How does a small protein hold on to a surface where oily side chains lie among charged and polar ones? That is the problem posed by this site on adenylyl-sulfate kinase from Sphingobacteriaceae: covering nonpolar groups pays, but any polar group stripped of water needs a new partner. The binder is a 64-residue minibinder. Every structure here is predicted, and every verdict on binding is computed from those structures, not measured.

Target sequence: MTGTQQQVNIGGTSVLGQNGMVVWLMGLSGAGKSTIARLLKQKLAEEGIFAISLDGDVMREGINKNLGFSDADRLENVRRVAEVANMLANNNVVAICSLITPLHEHQQMARETVNAPYFEVFVDCPIAVCEERDVKGLYQKARKNEIKGFTGISAPFKSPQHANLILHTAAEEPAESVALLYREIIQLIKP

Starting binder: DPSYPYKTLEEKAEAAKTPELFEAFLKVKGSRRGLPYDVMKQVAEMLMKEKGLTREQVVEIFKN

The two are predicted to dock like this:
């Protein structure tokens, strides 16, 4: 009855038996951030932990759809997600954020905005592998100059310098990556 | 402390009473962090739709 017990605990949010935190997944488009976030959320739910996923692509289709891909727009997108994540984490929710976060300035903004436990994850996948995966056809369009400022093609991605964990998704199965991440963060969530 | 958002059970129940009062609550919570209402609304809707939370439960999660 794991799911039922989890639902009961959620119903009494003021008595959640968990600490909040932010797990920030950064890396190239196609690196596996959304898959890892989904599977991590599933794993946490199986353990009775209340978590919510903040996905940069989903957020851009809603509240951030008027933001472009300039460095300033990317910075504001990061700031908004970090503020939401911080608010949730300070209310005992686990916030799983999945954003490219391409420049050190963007990475610093996320880290500095969160004043709750913050676990930075670099989802490290070589661009060649990301291009081969190219599920949405975005890399193909970027190579044809049909998308301007595409991270990894015509805009830079800077490897994070402060990652608490690096996931090598070209060589790891998604379940393996999630297991590594879960082991690192579970002590921060459970008292 | 500018903890303007509702803190007691009665105050939290008031914020959840009508859609209009809930909207006002979200606007106040968002403004403290430079977040537009549409951002707060989307997060509230995610909590309600994905986790089945009531407005009162969302208010409790945003209490801080």
């Amino acid at each position: 009855m794991t799911g039922t017990q989890q639902q009961v605990n959620i119903g009494g949010t003021s008595v959640l038996g968990q600490n909040g935190m932010v797990v920030w997944l950064m890396g190239l488009s196609g690196a596996g951030k959304s898959t890892i976030a989904r599977l991590l959320k599933q794993k946490l739910a199986e353990e009775g932990i209340f978590a919510i996923s903040l996905d940069g692509d989903v957020m851009r289709e809603g509240i951030n759809k008027n933001l472009g891909f300039s460095d300033a727009d990317r910075l504001e997108n990061v700031r908004r997600v970090a503020e939401v994540a911080n608010m949730l984490a300070n209310n005992n929710v686990v916030a799983i954020c999945s954003l490219i976060t391409p420049l050190h300035e963007h990475q610093q903004m996320a880290r500095e905005t969160v004043n709750a436990p913050y676990f930075e994850v670099f989802v490290d996948c070589p661009i060649a592998v990301c291009e081969e995966r190219d599920v949405k056809g975005l890399y193909q369009k970027a190579r044809k100059n049909e998308i301007k400022g595409f991270t990894g093609i015509s805009a830079p991605f800077k490897s994070p310098q402060h990652a608490n964990l690096i996931l090598h998704t070209a060589a790891e199965e998604p379940a393996e990556s999630v297991a590594l991440l879960y082991r690192e963060i579970i002590q921060l969530i459970k008292p | 402390d500018p903890s303007y958002p509702y803190k007691t059970l009665e105050e939290k129940a008031e914020a959840a009473k009508t859609p209009e009062l809930f909207e006002a609550f979200l606007k106040v919570k968002g403004s403290r962090r430079g977040l537009p209402y549409d951002v707060m609304k989307q997060v509230a809707e995610m909590l309600m739709k994905e986790k089945g939370l009531t407005r009162e439960q969302v208010v409790e999660i945003f209490k801080n």

Each round makes one or more swaps in the best design so far.

## Round 1: G34Y+L35V+D38E+E50D

The binder's G34 hydrogen-bonds through its backbone to target R79, and its loop neighbour L35 rests on target R80 and E83. In binder helix 3, D38 grazes target I63 and E50 forms a salt bridge with target K41. Tighter or looser predicted binding after G34Y+L35V+D38E+E50D?

Far looser, with no reliable placement on the target. The shorter valine and aspartate may fall short of their partners, but no single swap can be blamed.

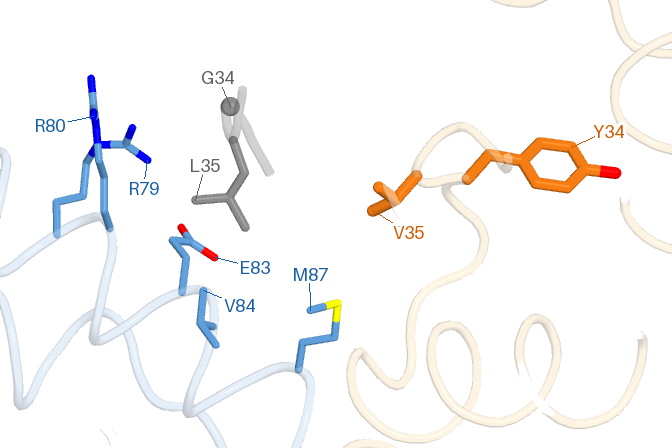
Binder swaps L35V and G34Y overlaid on the earlier pose, with old side chains grey, new ones orange, and target R79, R80 and E83 blue. Each close-up shows one of several predicted models, with close polar atoms joined by dashes; some don't hold up in repeat predictions, and the text doesn't count them.

## Round 2: Q42F

Q42, in binder helix 3, lies against target I63 and hydrogen-bonds to its backbone. Is the computed effect of Q42F on affinity positive, negative, or null?

About null, so Q42 stays. The ring meets target M59 and I63, and binder E60 picks up target N9 and I10. Added nonpolar contact may simply offset the lost hydrogen bond.

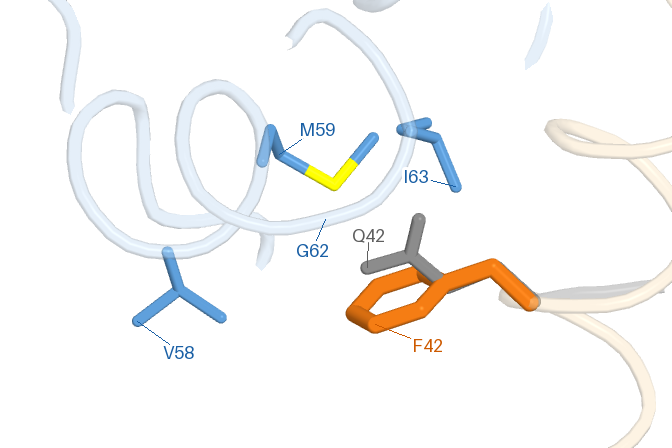
Binder swap Q42F beside target V58, M59, G62 and I63.

## Round 3: N64A

The binder's terminal residue, N64, hydrogen-bonds to target N91 and to the backbone of target N90. Would N64A be worth keeping for binding purposes?

No, predicted binding declines with it. Alanine only brushes target N91, and the likely cost is the amide, which can both donate and accept hydrogen bonds at this polar spot.

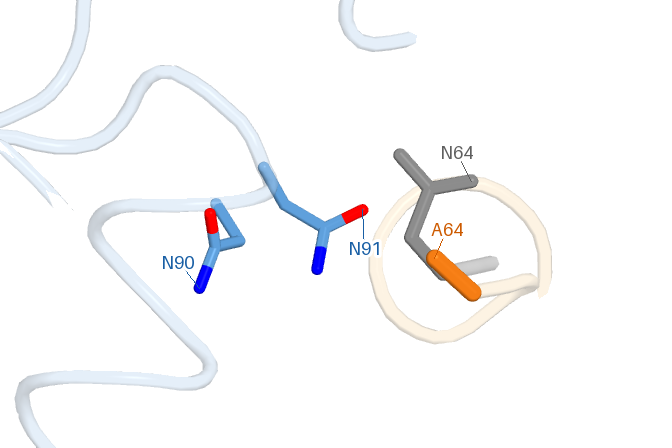
Binder swap N64A near target N90 and N91.

## Round 4: E50L

E50, in binder helix 3, pairs its negative charge with target K41. Weaker or stronger in the prediction: the binder with E50L?

Much weaker, and its position on the target becomes uncertain. Leucine offers lysine no opposite charge, which suggests that the salt bridge is an important anchor.

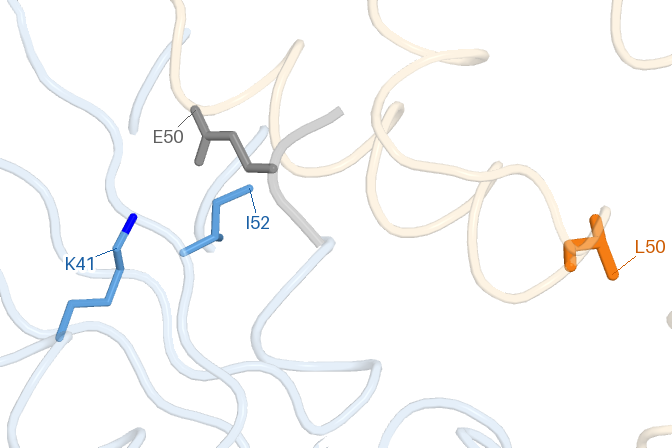
Binder swap E50L superimposed on the earlier pose, by target K41 and I52.

## Round 5: R33K+D38T+I61K+K63N

R33, in binder helix 2, leans on target M87 and makes a backbone hydrogen bond to target R79. I61, in helix 4, does likewise with target F50 and N91. Binder D38 and K63 just reach target I63 and N91, respectively. Is modelled binding better after R33K+D38T+I61K+K63N, or not?

Not. It is far worse, and no dependable complex emerges. A lysine charge beside target F50 is a plausible culprit, though these swaps are not tested separately.

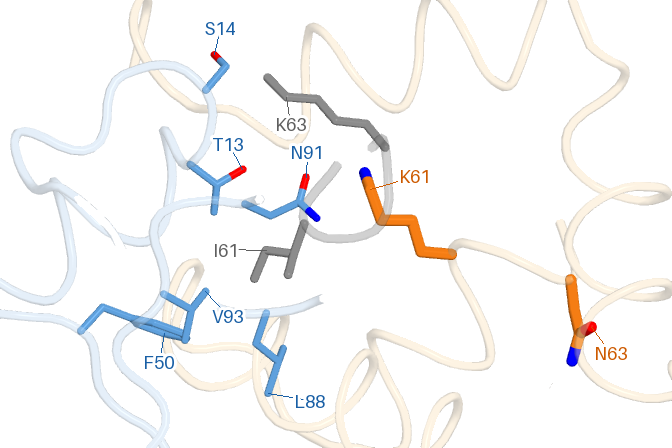
Binder swaps I61K and K63N laid over the earlier pose, near target F50, L88, N91 and V93.

## Round 6: E60V

E60, in binder helix 4, makes only glancing contact with target T13 and N91. Is complex formation predicted to be favoured or disfavoured by E60V?

Favoured, and E60V is carried forward. Valine settles against target V8 and I10. A small nonpolar side chain probably suits these oily neighbours better than a carboxylate, which prefers water.

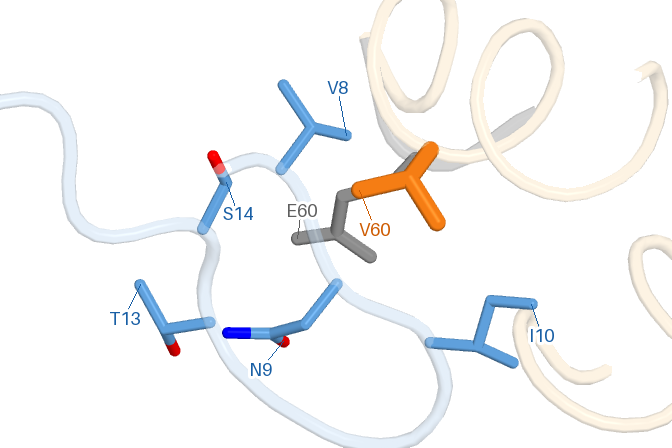
Binder swap E60V with target V8, I10 and T13.

## Round 7: M46L+L47K+L53N+N64D

In binder helix 3, M46 now covers target I52, L54 and V58, while L47 covers target F50, I52 and L88. Binder L53 skims target V8, and binder N64 hydrogen-bonds to target N90 and N91. Should we expect tighter or looser binding after M46L+L47K+L53N+N64D?

Far looser, by prediction, with no trustworthy pose to inspect. Putting lysine into a hydrophobic patch could be costly, but the other swaps may contribute too.

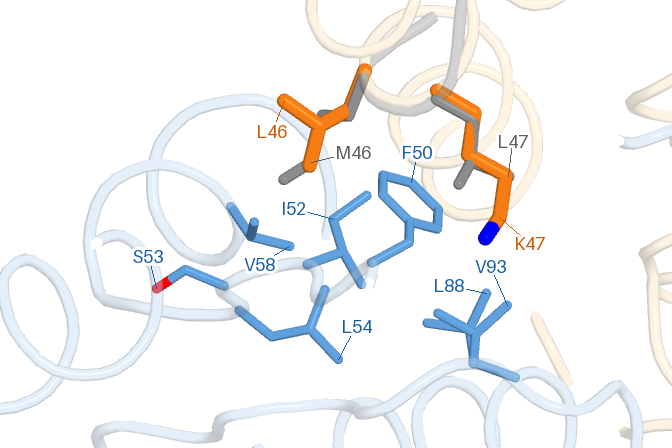
Binder swaps M46L and L47K overlaid on the earlier pose, among target F50, I52, L54 and L88.

## Round 8: P36I

P36, in the binder loop leading into helix 3, sits against target R80. Is the effect of P36I on predicted affinity positive, negative, or null?

Strongly negative, and the binder no longer docks convincingly. Proline restricts the backbone, so it may hold this loop in a shape that isoleucine cannot maintain.

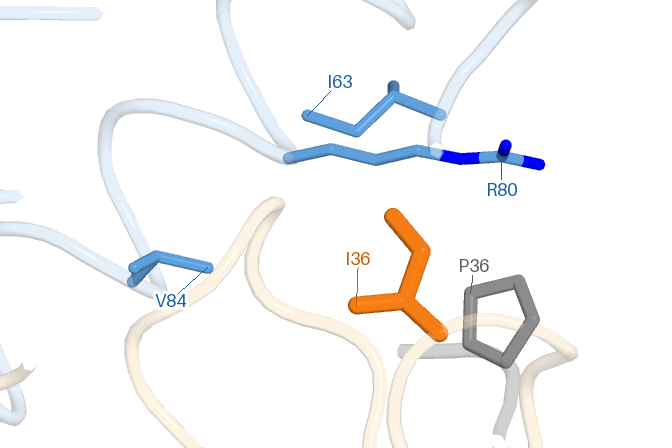
Binder swap P36I set on the earlier pose, near target I63, R80 and V84.

## Round 9: L47I

L47, in binder helix 3, nestles among target F50, I52 and L88. If L47I were adopted, would it be worth keeping?

No, computed binding declines. Of those partners, isoleucine keeps only target I52, and the binder shifts: its R33 and I61 gain target E83 and F50, respectively, while its L35 loses target V84. Both side chains are oily, so shape probably matters, with isoleucine branching closer to the backbone.

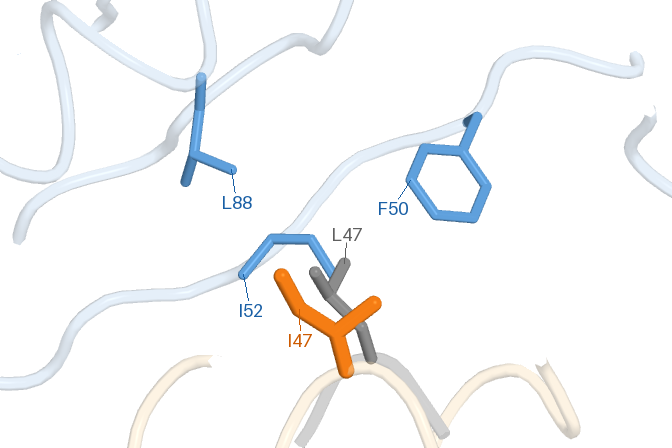
Binder swap L47I against target F50, I52 and L88.

## Round 10: L9E

L9, in binder helix 1, has only a faint contact with target G12. Weaker or stronger, as modelled: the binder with L9E?

Neither, and the swap is dropped. Glutamate finds no lasting partner on the target, so this position seems peripheral enough to tolerate a charge.

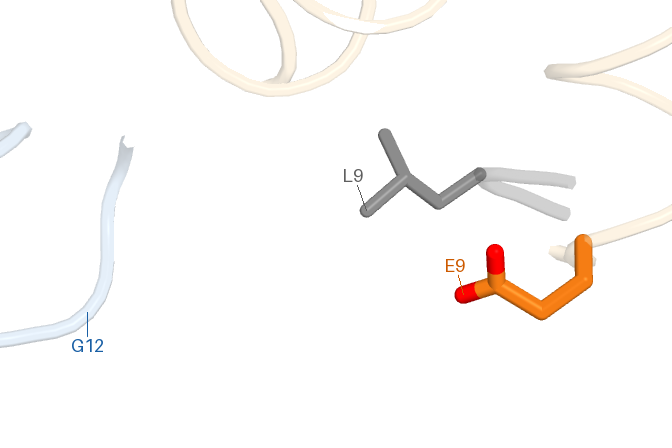
Binder swap L9E and target G12.

## Round 11: K29W

K29, in binder helix 2, rests on target M87. Is predicted binding better after K29W, or not?

Not better; about unchanged, so K29 stays. Tryptophan touches target M87 and N91, and the binder moves. Its L35 and V43 gain target M87, and its V60 gains target V15. However, its R33 and G34 lose their backbone bonds to target R79, and its L35 leaves target R80. Gains and losses appear to cancel.

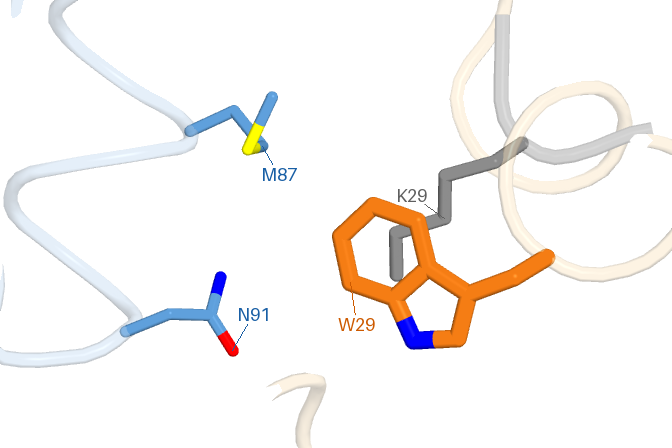
Binder swap K29W beside target M87 and N91.

## Round 12: L53K

L53, in the loop between binder helices 3 and 4, hardly reaches target V8. Is complex formation expected to be favoured or disfavoured by L53K?

Heavily disfavoured in the prediction, which yields no credible docking. So slight a contact does not explain this. Leucine may support the binder's own fold, or a charge may sit badly in nonpolar surroundings.

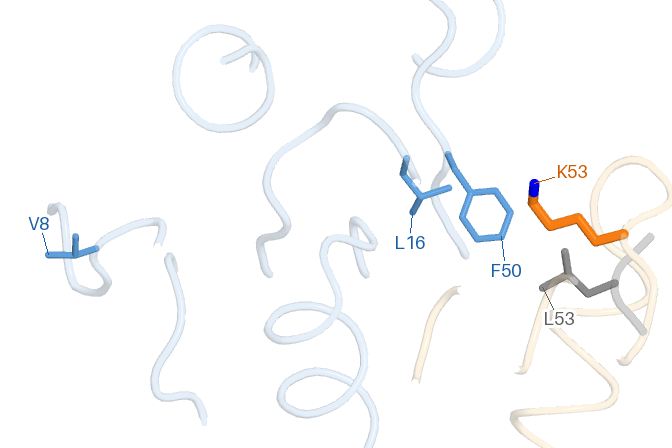
Binder swap L53K with target V8, L16 and F50.

## Round 13: L47D

Binder L47 still lies on the patch formed by target F50, I52 and L88. Tighter or looser computed binding after L47D?

Far looser, without a well-defined pose. Aspartate is short and charged, so it would likely cover less of the patch while paying to shed its water. Even the gentle change to isoleucine loses ground, suggesting that both shape and hydrophobicity count here.

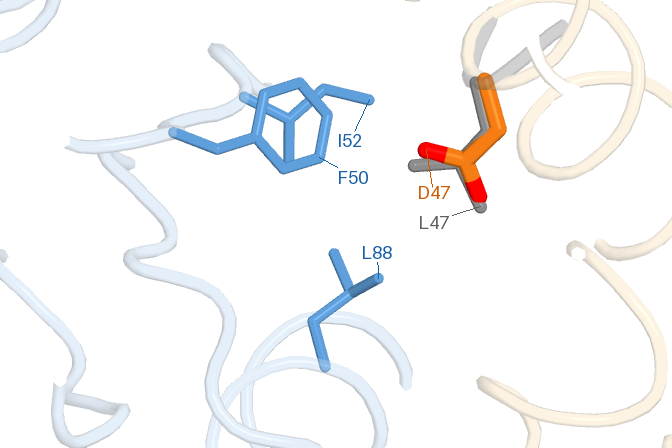
Binder swap L47D superimposed on the earlier pose, facing target F50, I52 and L88.

## Round 14: I61L

In the best design so far, I61 of binder helix 4 makes a backbone hydrogen bond to target N91. Is the modelled effect of I61L on affinity positive, negative, or null?

Strongly positive, and I61L is kept alongside E60V. The hydrogen bond is no longer seen, but leucine presses against target V93. Its different branching may let it fit this nonpolar surface better.

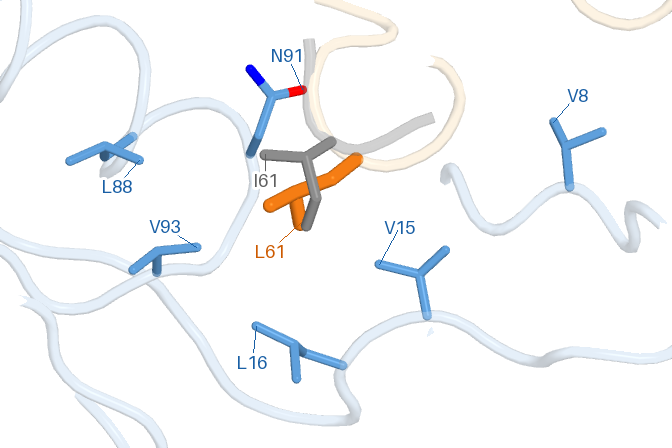
Binder swap I61L among target L88, N91 and V93.

## Round 15: G34Y+F62L+K63N+N64Y

Binder G34 has its backbone bond to target R79, and F62, in helix 4, covers target M87 and L88. In the binder's tail, K63 lies against target Q6, while N64 hydrogen-bonds to target Q6, N90 and N91. Would G34Y+F62L+K63N+N64Y be worth keeping?

No, predicted binding declines sharply. Binder Y34 retains the backbone bond, and binder L61 gains one to target N91. But L62 only grazes target M87, L88 and N91, N63 just brushes target N91, and Y64 trades the hydrogen bonds for contact with target M87. Losing the amide probably hurts, as with N64A, though its share is unknown.

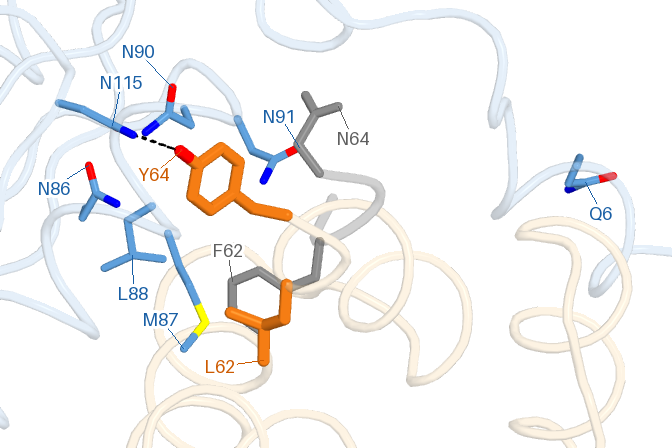
Binder swaps N64Y and F62L near target Q6, M87, L88, N90 and N91.

## Round 16: A13I+V39L+L61V+F62M

A13, in binder helix 1, has no stable target contact, and V39, in helix 3, only skims target M59, R80 and V84. Binder L61 meets target V93, and binder F62 meets target M87 and L88. Weaker or stronger, by prediction: the binder with A13I+V39L+L61V+F62M?

Stronger, and all four are kept. Binder L39 fits against target M59, I63 and V84, while V61 holds target V93 and adds a backbone bond to target N91. M62 retains target M87, and I13 grazes target I10. Elsewhere, binder L35 loses target V84, L47 loses target L88, and N64 loses its backbone bond to target N91. Leucine's longer reach at position 39 may help, but no variant isolates it.

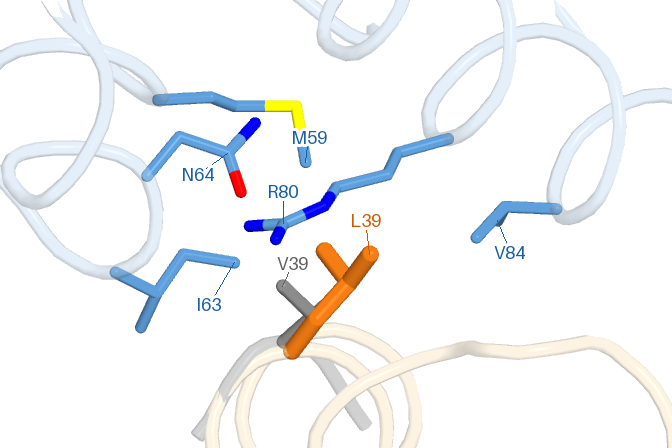
Binder swap V39L among target M59, I63, R80 and V84.

## What does this target want from a binder?

The best design overall comes from round 16. It differs from the start by A13I+V39L+E60V+I61V+F62M and is predicted to bind far better, with a confidently modelled interface.

Final binder: DPSYPYKTLEEKIEAAKTPELFEAFLKVKGSRRGLPYDLMKQVAEMLMKEKGLTREQVVVVMKN

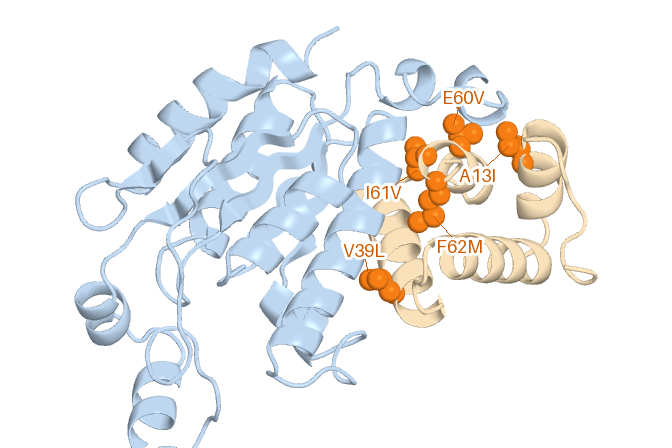
The whole final complex, with the target pale blue, the binder pale orange, and side chains that differ from the start as orange spheres.

The predictions favour a nonpolar face on binder helix 3. Its L39, M40, V43, M46 and L47 together cover target F50, I52, M59, I63, V84 and M87, and leucine does best of the residues tried at 47. On helix 4 they favour valine over glutamate at 60, although that residue is not among the final design's main contacts. Position 61 does well with an aliphatic side chain reaching target V93: leucine, or valine in the company of the round 16 swaps.

Around this core, they favour keeping the polar anchors: binder E50 for target K41, and the amide of binder N64 for target N91. Binder residues 33 to 36 meet target R79, R80 and E83, with proline preferred to isoleucine at 36.

The predictions argue against aspartate at binder position 47 and lysine at 53, where even a faint contact does not make a residue free to change. Larger aromatic rings at 29 and 42 bring new contacts but no expected gain in binding.